Designing an antibody against a molybdopterin synthase sulfur carrier subunit

A surface that mixes exposed hydrophobic side chains, charges of both signs and a flexible tail poses an awkward chemical problem. A binder has to cover the greasy parts without stranding a charge away from water, and the glycines that end the tail offer no side chains to grip. The surface here belongs to the molybdopterin synthase sulfur carrier subunit from Actinomycetes, and the binder is an antibody Fv.

Target sequence: MQVIRVHYWAAARSAAGVAEEDVDVPGPVTLADLRADLVRRHPESDRLADVIKVCSVVIGDRPVSSSDPGSVLVEPGDTVEFLPPFAGG

Starting design: VH: QVQLVQSGAEVKKPGSSVKVSCKASGYNFTRHEMSWVRQAPGQGLEYLGIILARFSMTNYNEKFKGRVTITADKSTSTAYMELSSLRSEDTAVYYCARHPDEYETDDYGIDVWGQGTMVTVSS VL: DVVMTQSPLSLPVTLGQPASISCRSSQSLVDDNGDNYLYWFQQRPGQSPRRLIYKASNLDSGVPDRFSGSGSGTDFTLKISRVEAEDVGVYYCMQSFQVPLTFGQGTKLEIK

Backbone model:
Amino acid sequence: MQVIRVHYWAAARSAAGVAEEDVDVPGPVTLADLRADLVRRHPESDRLADVIKVCSVVIGDRPVSSSDPGSVLVEPGDTVEFLPPFAGG
Amino acid sequence: QVQLVQSGAEVKKPGSSVKVSCKASGYNFTRHEMSWVRQAPGQGLEYLGIILARFSMTNYNEKFKGRVTITADKSTSTAYMELSSLRSEDTAVYYCARHPDEYETDDYGIDVWGQGTMVTVSS
Amino acid sequence: DVVMTQSPLSLPVTLGQPASISCRSSQSLVDDNGDNYLYWFQQRPGQSPRRLIYKASNLDSGVPDRFSGSGSGTDFTLKISRVEAEDVGVYYCMQSFQVPLTFGQGTKLEIK
């Protein structure tokens, strides 16, 4: 089974309601598609879409520097970290 | 038990730089943000910046116009704050201040403070 | 930047009597979940600050229950139900709703 592990930090954790989750994928996905899927998985959250949008993202140990999440590929076996700005709002 | 132990007092001349260290122990250094806050004699508290050591991610108070640099050494669990182009107005006690576990909580406030480092800037 | 305004700045209190400190923010500190990113610290003479209250109303571990926090949005209050001699010091509110983190001016509590 091909899996991407997602870690939510700080406000992202509060918005998601969980610290982490595994996402089953058929193969590589874009960061944009992963974000959309994560939001769909948490329909109870009014905030997750907005919080994720402003997060810094780290894949494995590599910070994502691209401003286009549609150009960023996430592979099965990767861990994706969502790190919001250093504040709650 | 959690401790933040800062380097000793410093006396500096205007125009020089100071680098204050903060050695952390008793917790997972890479899971907690560390802020730097200063307090001029008889005055209130002022935020300088913050670091998440795991990824070397920082934010700085723009009031200091790039004079502040915050770094961390994960291997020694030590955070550093460097303030350059010192002025007499920079005379203050400088605190490192830990934030709660980034992974386990949505609490964004300071929960542990270092003992403070007095920096005196005088000609 | 969020401006934090404390009142009063000086608070003389008789031992055993209540004390109340106000903190107002220039903008709302509450998120969509109802959490208020407002914190209270105590700084005893010659010491580092110590956290008393987190997220407006939650008492930090080891803090006496005579301390309480209340308020939401832009108006917050720290209360001490019965002031003791050890409560002398300066009290600060702080917001972490947005960076830069900002503090109130401080309220100096003294025993009269």

All structures and outcomes below are computed predictions, not measurements, and real binding may differ. The prefixes H: and L: mark the antibody's heavy and light chains, and target residues have no prefix. Numbering runs sequentially along each chain and follows no antibody scheme. Each variant is built on, and compared with, the best design so far, called the template.

Variant 1. H:Glu104→Asp shortens an acidic side chain in CDR-H3, and L:Phe97→Leu removes an aromatic ring from CDR-L3. The starting design cannot be placed reliably on the target, so neither original residue has assignable contacts. Engineered into the template, the pair is predicted to leave binding about the same. The placement remains uncertain, and the starting design stays the template.

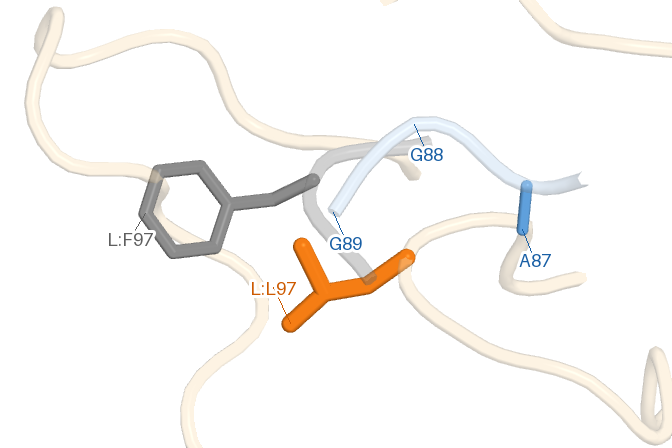
L:Phe97→Leu beside target Ala87, Gly88 and Gly89, with the old side chain gray, the new one orange and the target residues blue. Throughout, dashed lines are the polar contacts of just the one model drawn; the text follows the consensus of the predictions, so the two can differ.

Variant 2. H:Tyr103→Arg puts a positive charge in CDR-H3, and L:Tyr37→Trp enlarges a ring in CDR-L1. Neither tyrosine has known partners. The pair seems to help predicted binding and is carried forward. H:Arg103 lies against His7 and Trp9, hydrogen-bonds to His7, makes a backbone hydrogen bond to Arg13 and forms a salt bridge with Glu20, while L:Trp37 rests on Gly88. Arginine's long stem and charged tip plausibly suit a patch where rings adjoin an acid, though this variant cannot divide the credit.

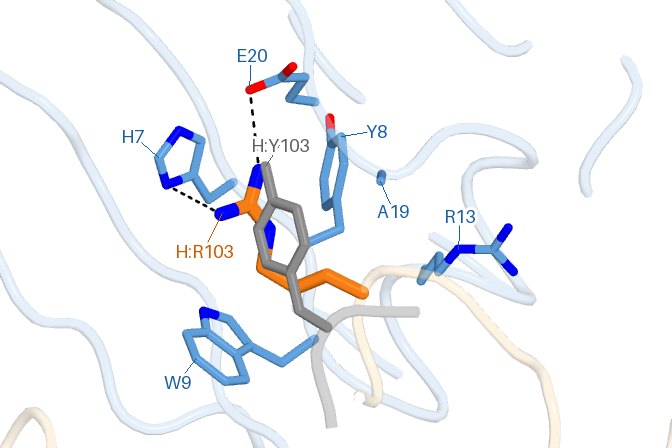
H:Tyr103→Arg with target His7, Trp9, Arg13 and Glu20.

Variant 3. H:Arg54→Gln and H:Phe55→Tyr alter neighbours in CDR-H2. The arginine has no consistent partner, whereas the phenylalanine covers Trp9, Val58, Glu81 and Leu83. If these substitutions were made, binding would be expected to suffer. The antibody no longer settles into a clear position, and both are dropped. Burying a hydroxyl on a largely hydrophobic patch may be costly, but the lost charge could also matter.

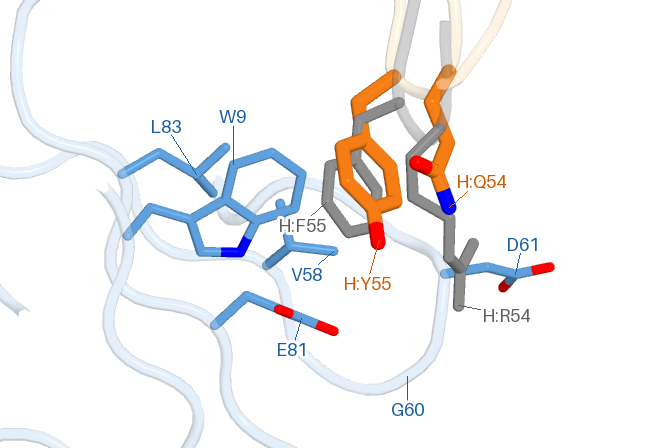
H:Arg54→Gln and H:Phe55→Tyr with target Trp9, Val58, Asp61, Glu81 and Leu83.

Variant 4. L:Asn33→Asp charges a CDR-L1 residue that hydrogen-bonds to Ser14 and touches Arg47. L:Val99→Thr adds polarity to a CDR-L3 residue lying against Phe86. Built into the template, they roughly preserve modelled binding, and neither is kept. L:Asp33 forms a salt bridge with Arg47 but gives up Ser14, which may be an even trade. L:Thr99, shaped much like valine, still meets Phe86.

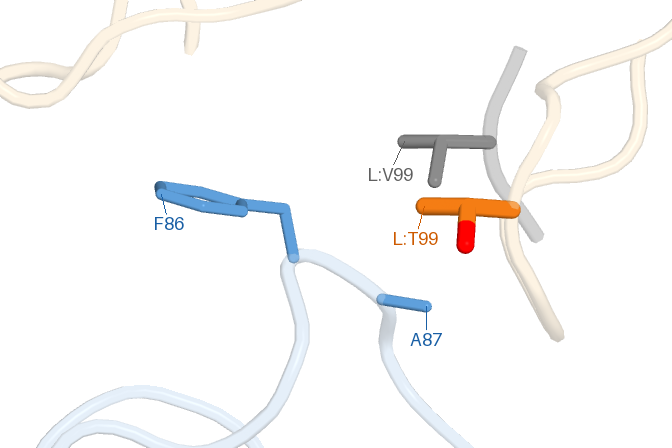
L:Val99→Thr with target Phe86 and Ala87.

Variant 5. H:Glu102→Gln neutralizes a CDR-H3 residue that touches Trp9 and Ala10 and shares a backbone-to-backbone hydrogen bond with Ala10. The substitution appears to help computed binding and joins the template. Glutamine retains the backbone bond and the Trp9 contact but adds nothing new, so contacts do not explain the gain. One possibility is that an amide is cheaper than a carboxylate to withdraw from water.

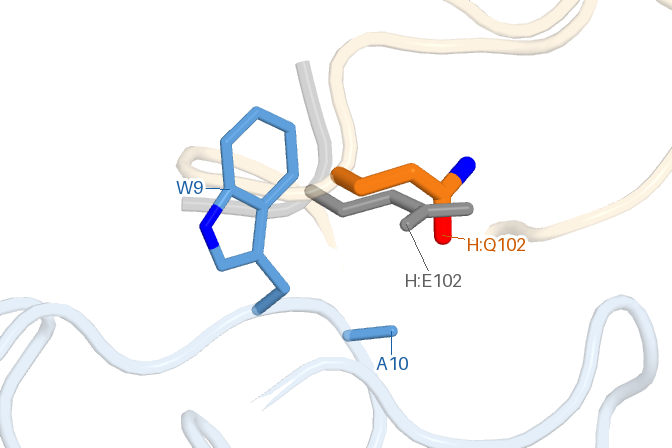
H:Glu102→Gln with target Trp9 and Ala10.

Variant 6. L:Asp32→Ser replaces a CDR-L1 acid that only grazes Arg47, and L:Val99→Glu introduces an acid where valine meets Phe86. With both made, binding would probably improve, according to the prediction, and both are retained. L:Ser32 hydrogen-bonds to Arg47, and L:Glu99 stays against Phe86. Elsewhere, H:Tyr108 reaches Phe86, and H:Gln102 exchanges its Trp9 contact for a backbone hydrogen bond to Arg13. The small hydroxyl may fit Arg47 better than the acid does, but either substitution could drive this resettling.

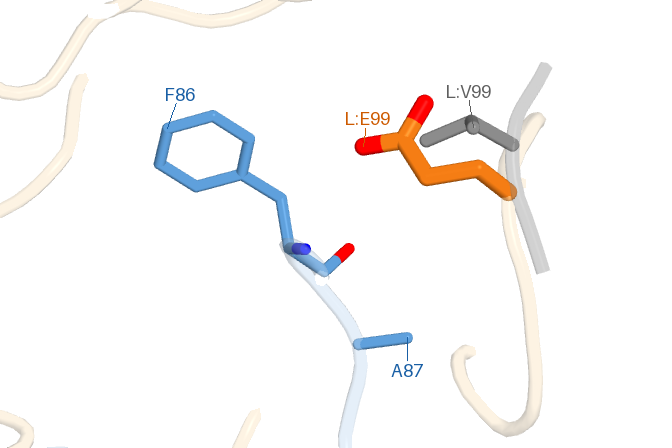
L:Val99→Glu with target Phe86 and Ala87.

Variant 7. H:Leu52→Met changes a CDR-H2 residue that spans Trp9 and Phe86. H:Gln102→Val changes one that touches Ala10 and makes backbone hydrogen bonds with Ala10 and Arg13. Introduced together, they are predicted to loosen binding greatly and are discarded. No dependable complex emerges. Valine branches close to the backbone and may distort the loop, while flexible methionine may fit the two rings less snugly.

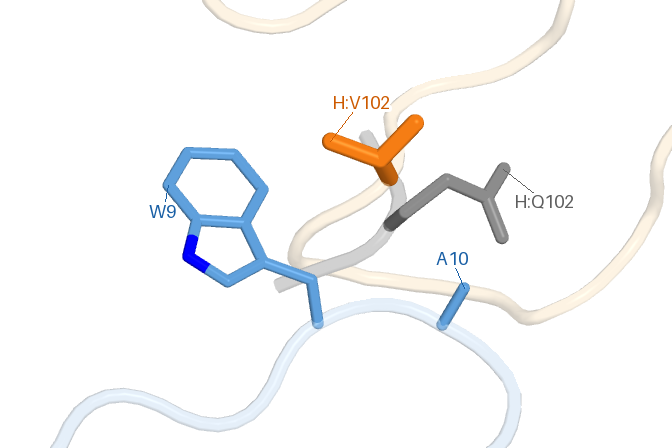
H:Gln102→Val with target Trp9 and Ala10.

Variant 8. H:Phe55→Ser removes the ring over Trp9, Val58, Glu81 and Leu83, and L:Trp37→His shrinks the ring on Gly88. The pair seems to hurt predicted binding badly, so the template stands. The antibody's position becomes uncertain. Both replacements are smaller and more polar, which suggests that broad nonpolar contact matters in at least one of these places.

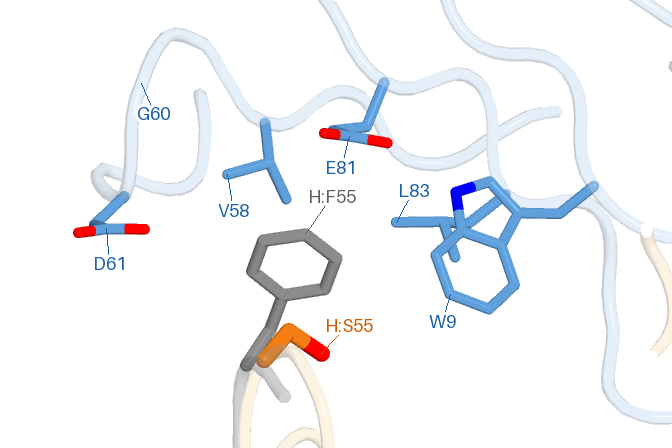
H:Phe55→Ser, with the variant laid onto the template's pose, near target Trp9, Val58, Glu81 and Leu83.

Variant 9. H:Asp106→Tyr replaces a CDR-H3 acid that forms a salt bridge with Arg13. L:Phe97→Gln replaces a residue that touches Gly89 and pairs with its backbone. Were these made, binding would be expected to weaken severely, and neither is adopted. H:Tyr106 lies against Ala10, Ala11 and Ser14, but Arg13 loses the salt bridge along with its backbone hydrogen bonds from H:Gln102 and H:Thr105. L:Gln97 keeps only the backbone bond to Gly89. The loss of bonds around Arg13 is a plausible cause, although the light-chain change may contribute.

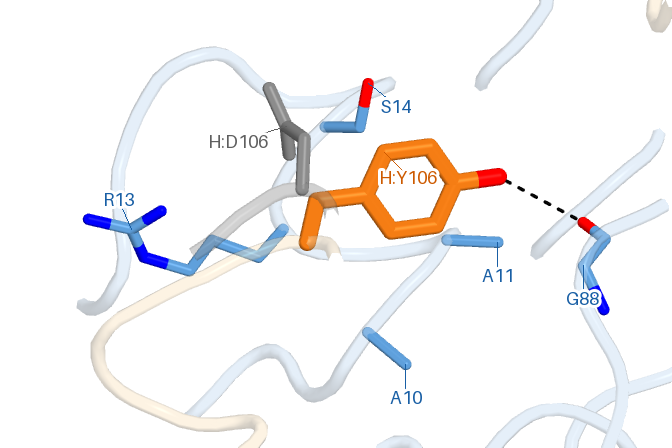
H:Asp106→Tyr with target Ala10, Ala11, Arg13 and Ser14.

Variant 10. L:Asp60→Ala removes a CDR-L2 charge that has no lasting contact with the target. Placed in the template, it loosens modelled binding and is set aside. The alanine has no partner either, yet Arg13 loses its bonds to H:Gln102, H:Arg103 and H:Asp106, while H:Arg54 comes against Trp9. The effect is presumably indirect, since nothing at the substituted position explains it.

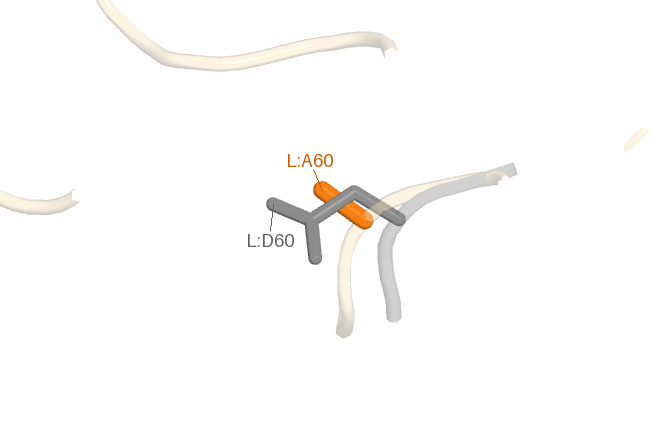
L:Asp60→Ala, with no target residue near enough to be drawn.

Variant 11. H:Glu33→Asp and H:Glu104→Asp each shorten an acid by one carbon. The first glutamate, in CDR-H1, lies against Phe86, and the second just brushes Arg13. In the prediction, the pair appears very damaging to binding and is not kept. No reliable arrangement remains to inspect. Lost reach toward Phe86 is a reasonable suspect, but variant 1 does not clear H:Glu104→Asp, because that template has no defined interface to lose.

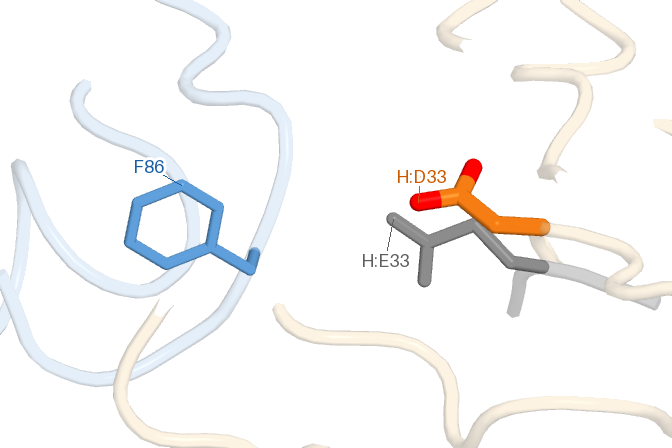
H:Glu33→Asp with target Phe86.

Variant 12. L:Leu101→Phe enlarges a CDR-L3 residue that scarcely reaches Phe86. If it were made, binding would be expected to improve, and it enters the template. The new ring lies against both Phe86 and Ala87. It probably fills space beside the target's tail that leucine leaves open.

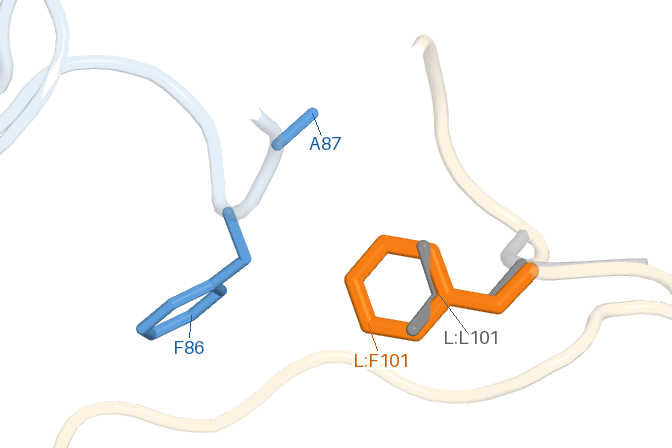
L:Leu101→Phe with target Phe86 and Ala87.

Variant 13. H:Arg103→Gln puts a shorter, neutral side chain in the position that engages His7, Trp9, Arg13 and Glu20. Engineered into the template, it is predicted to loosen binding sharply, so arginine stays. Glutamine holds only the Trp9 contact, and a salt bridge that the template makes between H:Arg54 and target Asp61 also disappears. This single substitution isolates the arginine's value, which likely comes from having both the reach for His7 and the charge for Glu20.

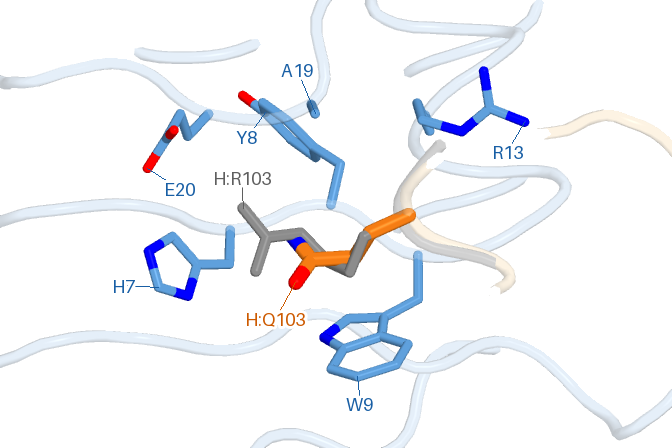
H:Arg103→Gln with target His7, Trp9, Arg13 and Glu20.

Variant 14. H:Glu33→Ala trims the acid lying against Phe86 to a methyl group. This seems to hurt computed binding and is not retained. Alanine still touches Phe86, but contacts shift elsewhere. H:Arg103 loses its hydrogen bond to His7, H:Asp106 trades its Arg13 salt bridge for contact with Ala10, H:Gln102 moves its packing from Ala10 to Trp9, and H:Arg54 also meets Trp9. The glutamate may therefore help hold CDR-H3 in position for its polar bonds.

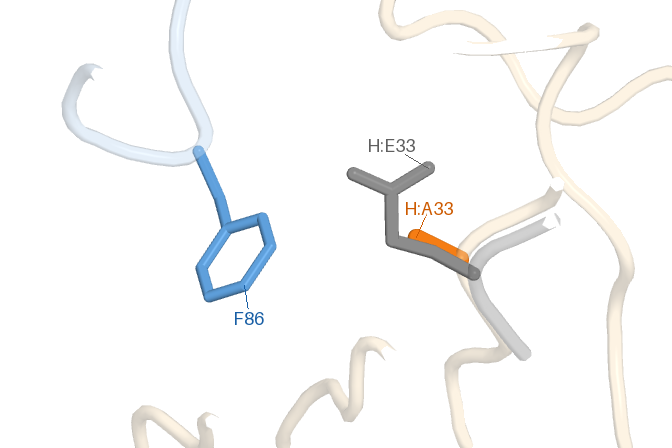
H:Glu33→Ala with target Phe86.

Variant 15. H:Gln102→Val now comes alone, at a residue that touches Ala10 and pairs with its backbone. If it were made, predicted binding would be severely compromised, so glutamine remains. The complex again becomes ill defined, showing that valine can do this without the methionine of variant 7. Glutamate and glutamine both support the Ala10 backbone bond, which suggests a need for a longer side chain that is unbranched near the backbone.

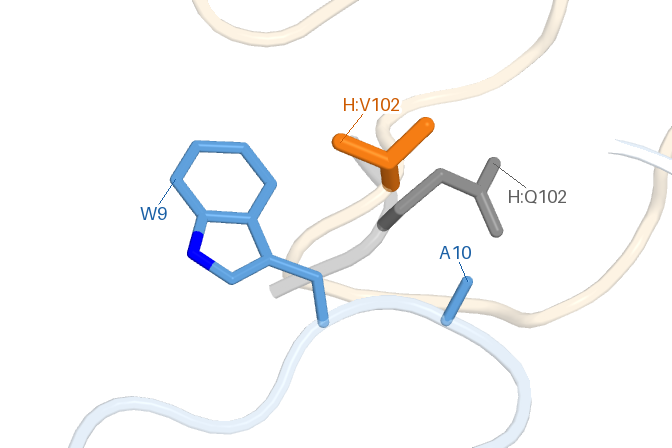
H:Gln102→Val beside target Trp9 and Ala10.

Variant 16. H:Glu33→Tyr places a ring where glutamate meets Phe86. H:Arg103→Tyr restores the starting residue where arginine engages His7, Trp9, Arg13 and Glu20. Built into the template, the pair greatly weakens modelled binding and is rejected. H:Tyr33 still touches Phe86, and H:Tyr103 keeps a hydrogen bond to His7 and contact with Trp9 but loses Glu20 and Arg13. The bonds from H:Asp106 to Arg13 and from L:Asn33 to Ser14 vanish too. New contacts from H:Gln102 to Trp9, H:Asp106 to Ala10 and H:Tyr108 to the Ala11 backbone evidently do not compensate. The result fits a need for positive charge at H:103, though replacing H:Glu33 may add to the loss.

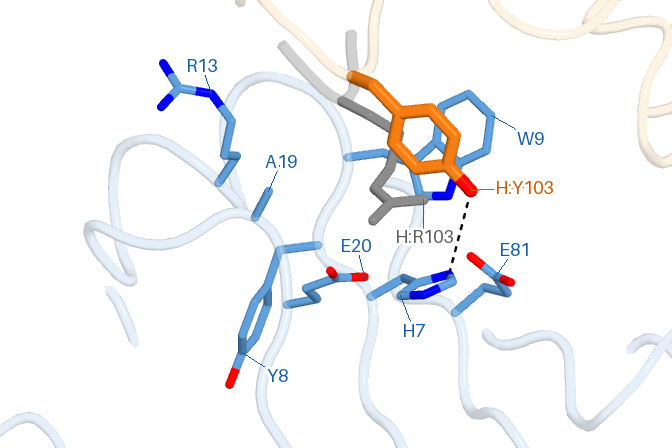
H:Arg103→Tyr with target His7, Trp9, Arg13, Glu20 and Glu81.

The best design overall is variant 12, which carries H:Glu102→Gln, H:Tyr103→Arg, L:Asp32→Ser, L:Tyr37→Trp, L:Val99→Glu and L:Leu101→Phe. It is predicted to bind far better than the starting design, and its interface is modelled with confidence.

Final design: VH: QVQLVQSGAEVKKPGSSVKVSCKASGYNFTRHEMSWVRQAPGQGLEYLGIILARFSMTNYNEKFKGRVTITADKSTSTAYMELSSLRSEDTAVYYCARHPDQRETDDYGIDVWGQGTMVTVSS VL: DVVMTQSPLSLPVTLGQPASISCRSSQSLVDSNGDNWLYWFQQRPGQSPRRLIYKASNLDSGVPDRFSGSGSGTDFTLKISRVEAEDVGVYYCMQSFQEPFTFGQGTKLEIK

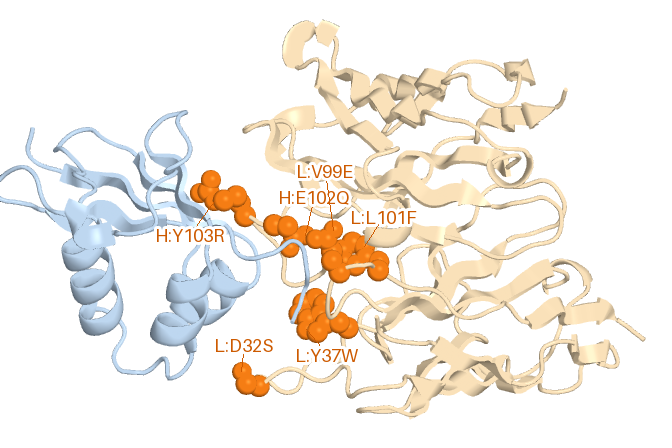
The whole final complex, with the target pale blue, the binder pale orange and the side chains that differ from the start shown as orange spheres.

Around the target's His7, Arg13 and Glu20, the predictions favor complementary charges on CDR-H3: arginine at H:103 for Glu20 and His7 and, less certainly, aspartate at H:106 for Arg13. At H:102 they favor neutral glutamine, with its backbone paired to Ala10. The neighbouring patch of Trp9, Val58 and Leu83 appears to want hydrophobic cover, supplied by H:Leu52, H:Phe55 and H:Met57, with H:Arg54 meeting Asp61 at the edge.

Along the tail, the predictions favor enclosing Phe86, with an aromatic ring at L:101 joining H:Glu33, H:Ile50, H:Leu52, H:Asn59, H:Tyr108 and L:Glu99. Of these, L:99 looks tolerant, since valine, threonine and glutamate all keep the contact. Gly88 and Gly89 are held by backbone hydrogen bonds from L:Ser96 and L:Phe97 and by contact with the aromatic residues L:Trp37, L:Phe97 and H:Tyr108. Small polar side chains at L:32 and L:33 serve Arg47 and Ser14.

The predictions disfavor valine at H:102, giving up the arginine at H:103, and trimming H:Glu33 or L:Asp60 to alanine, even though the latter lies outside the interface. Paired substitutions also caution against more polar residues at H:55 and a smaller ring at L:37. Above all, they favor keeping the salt bridges to Arg13 and Glu20, since every variant seen to exchange one for extra packing is predicted to bind less well.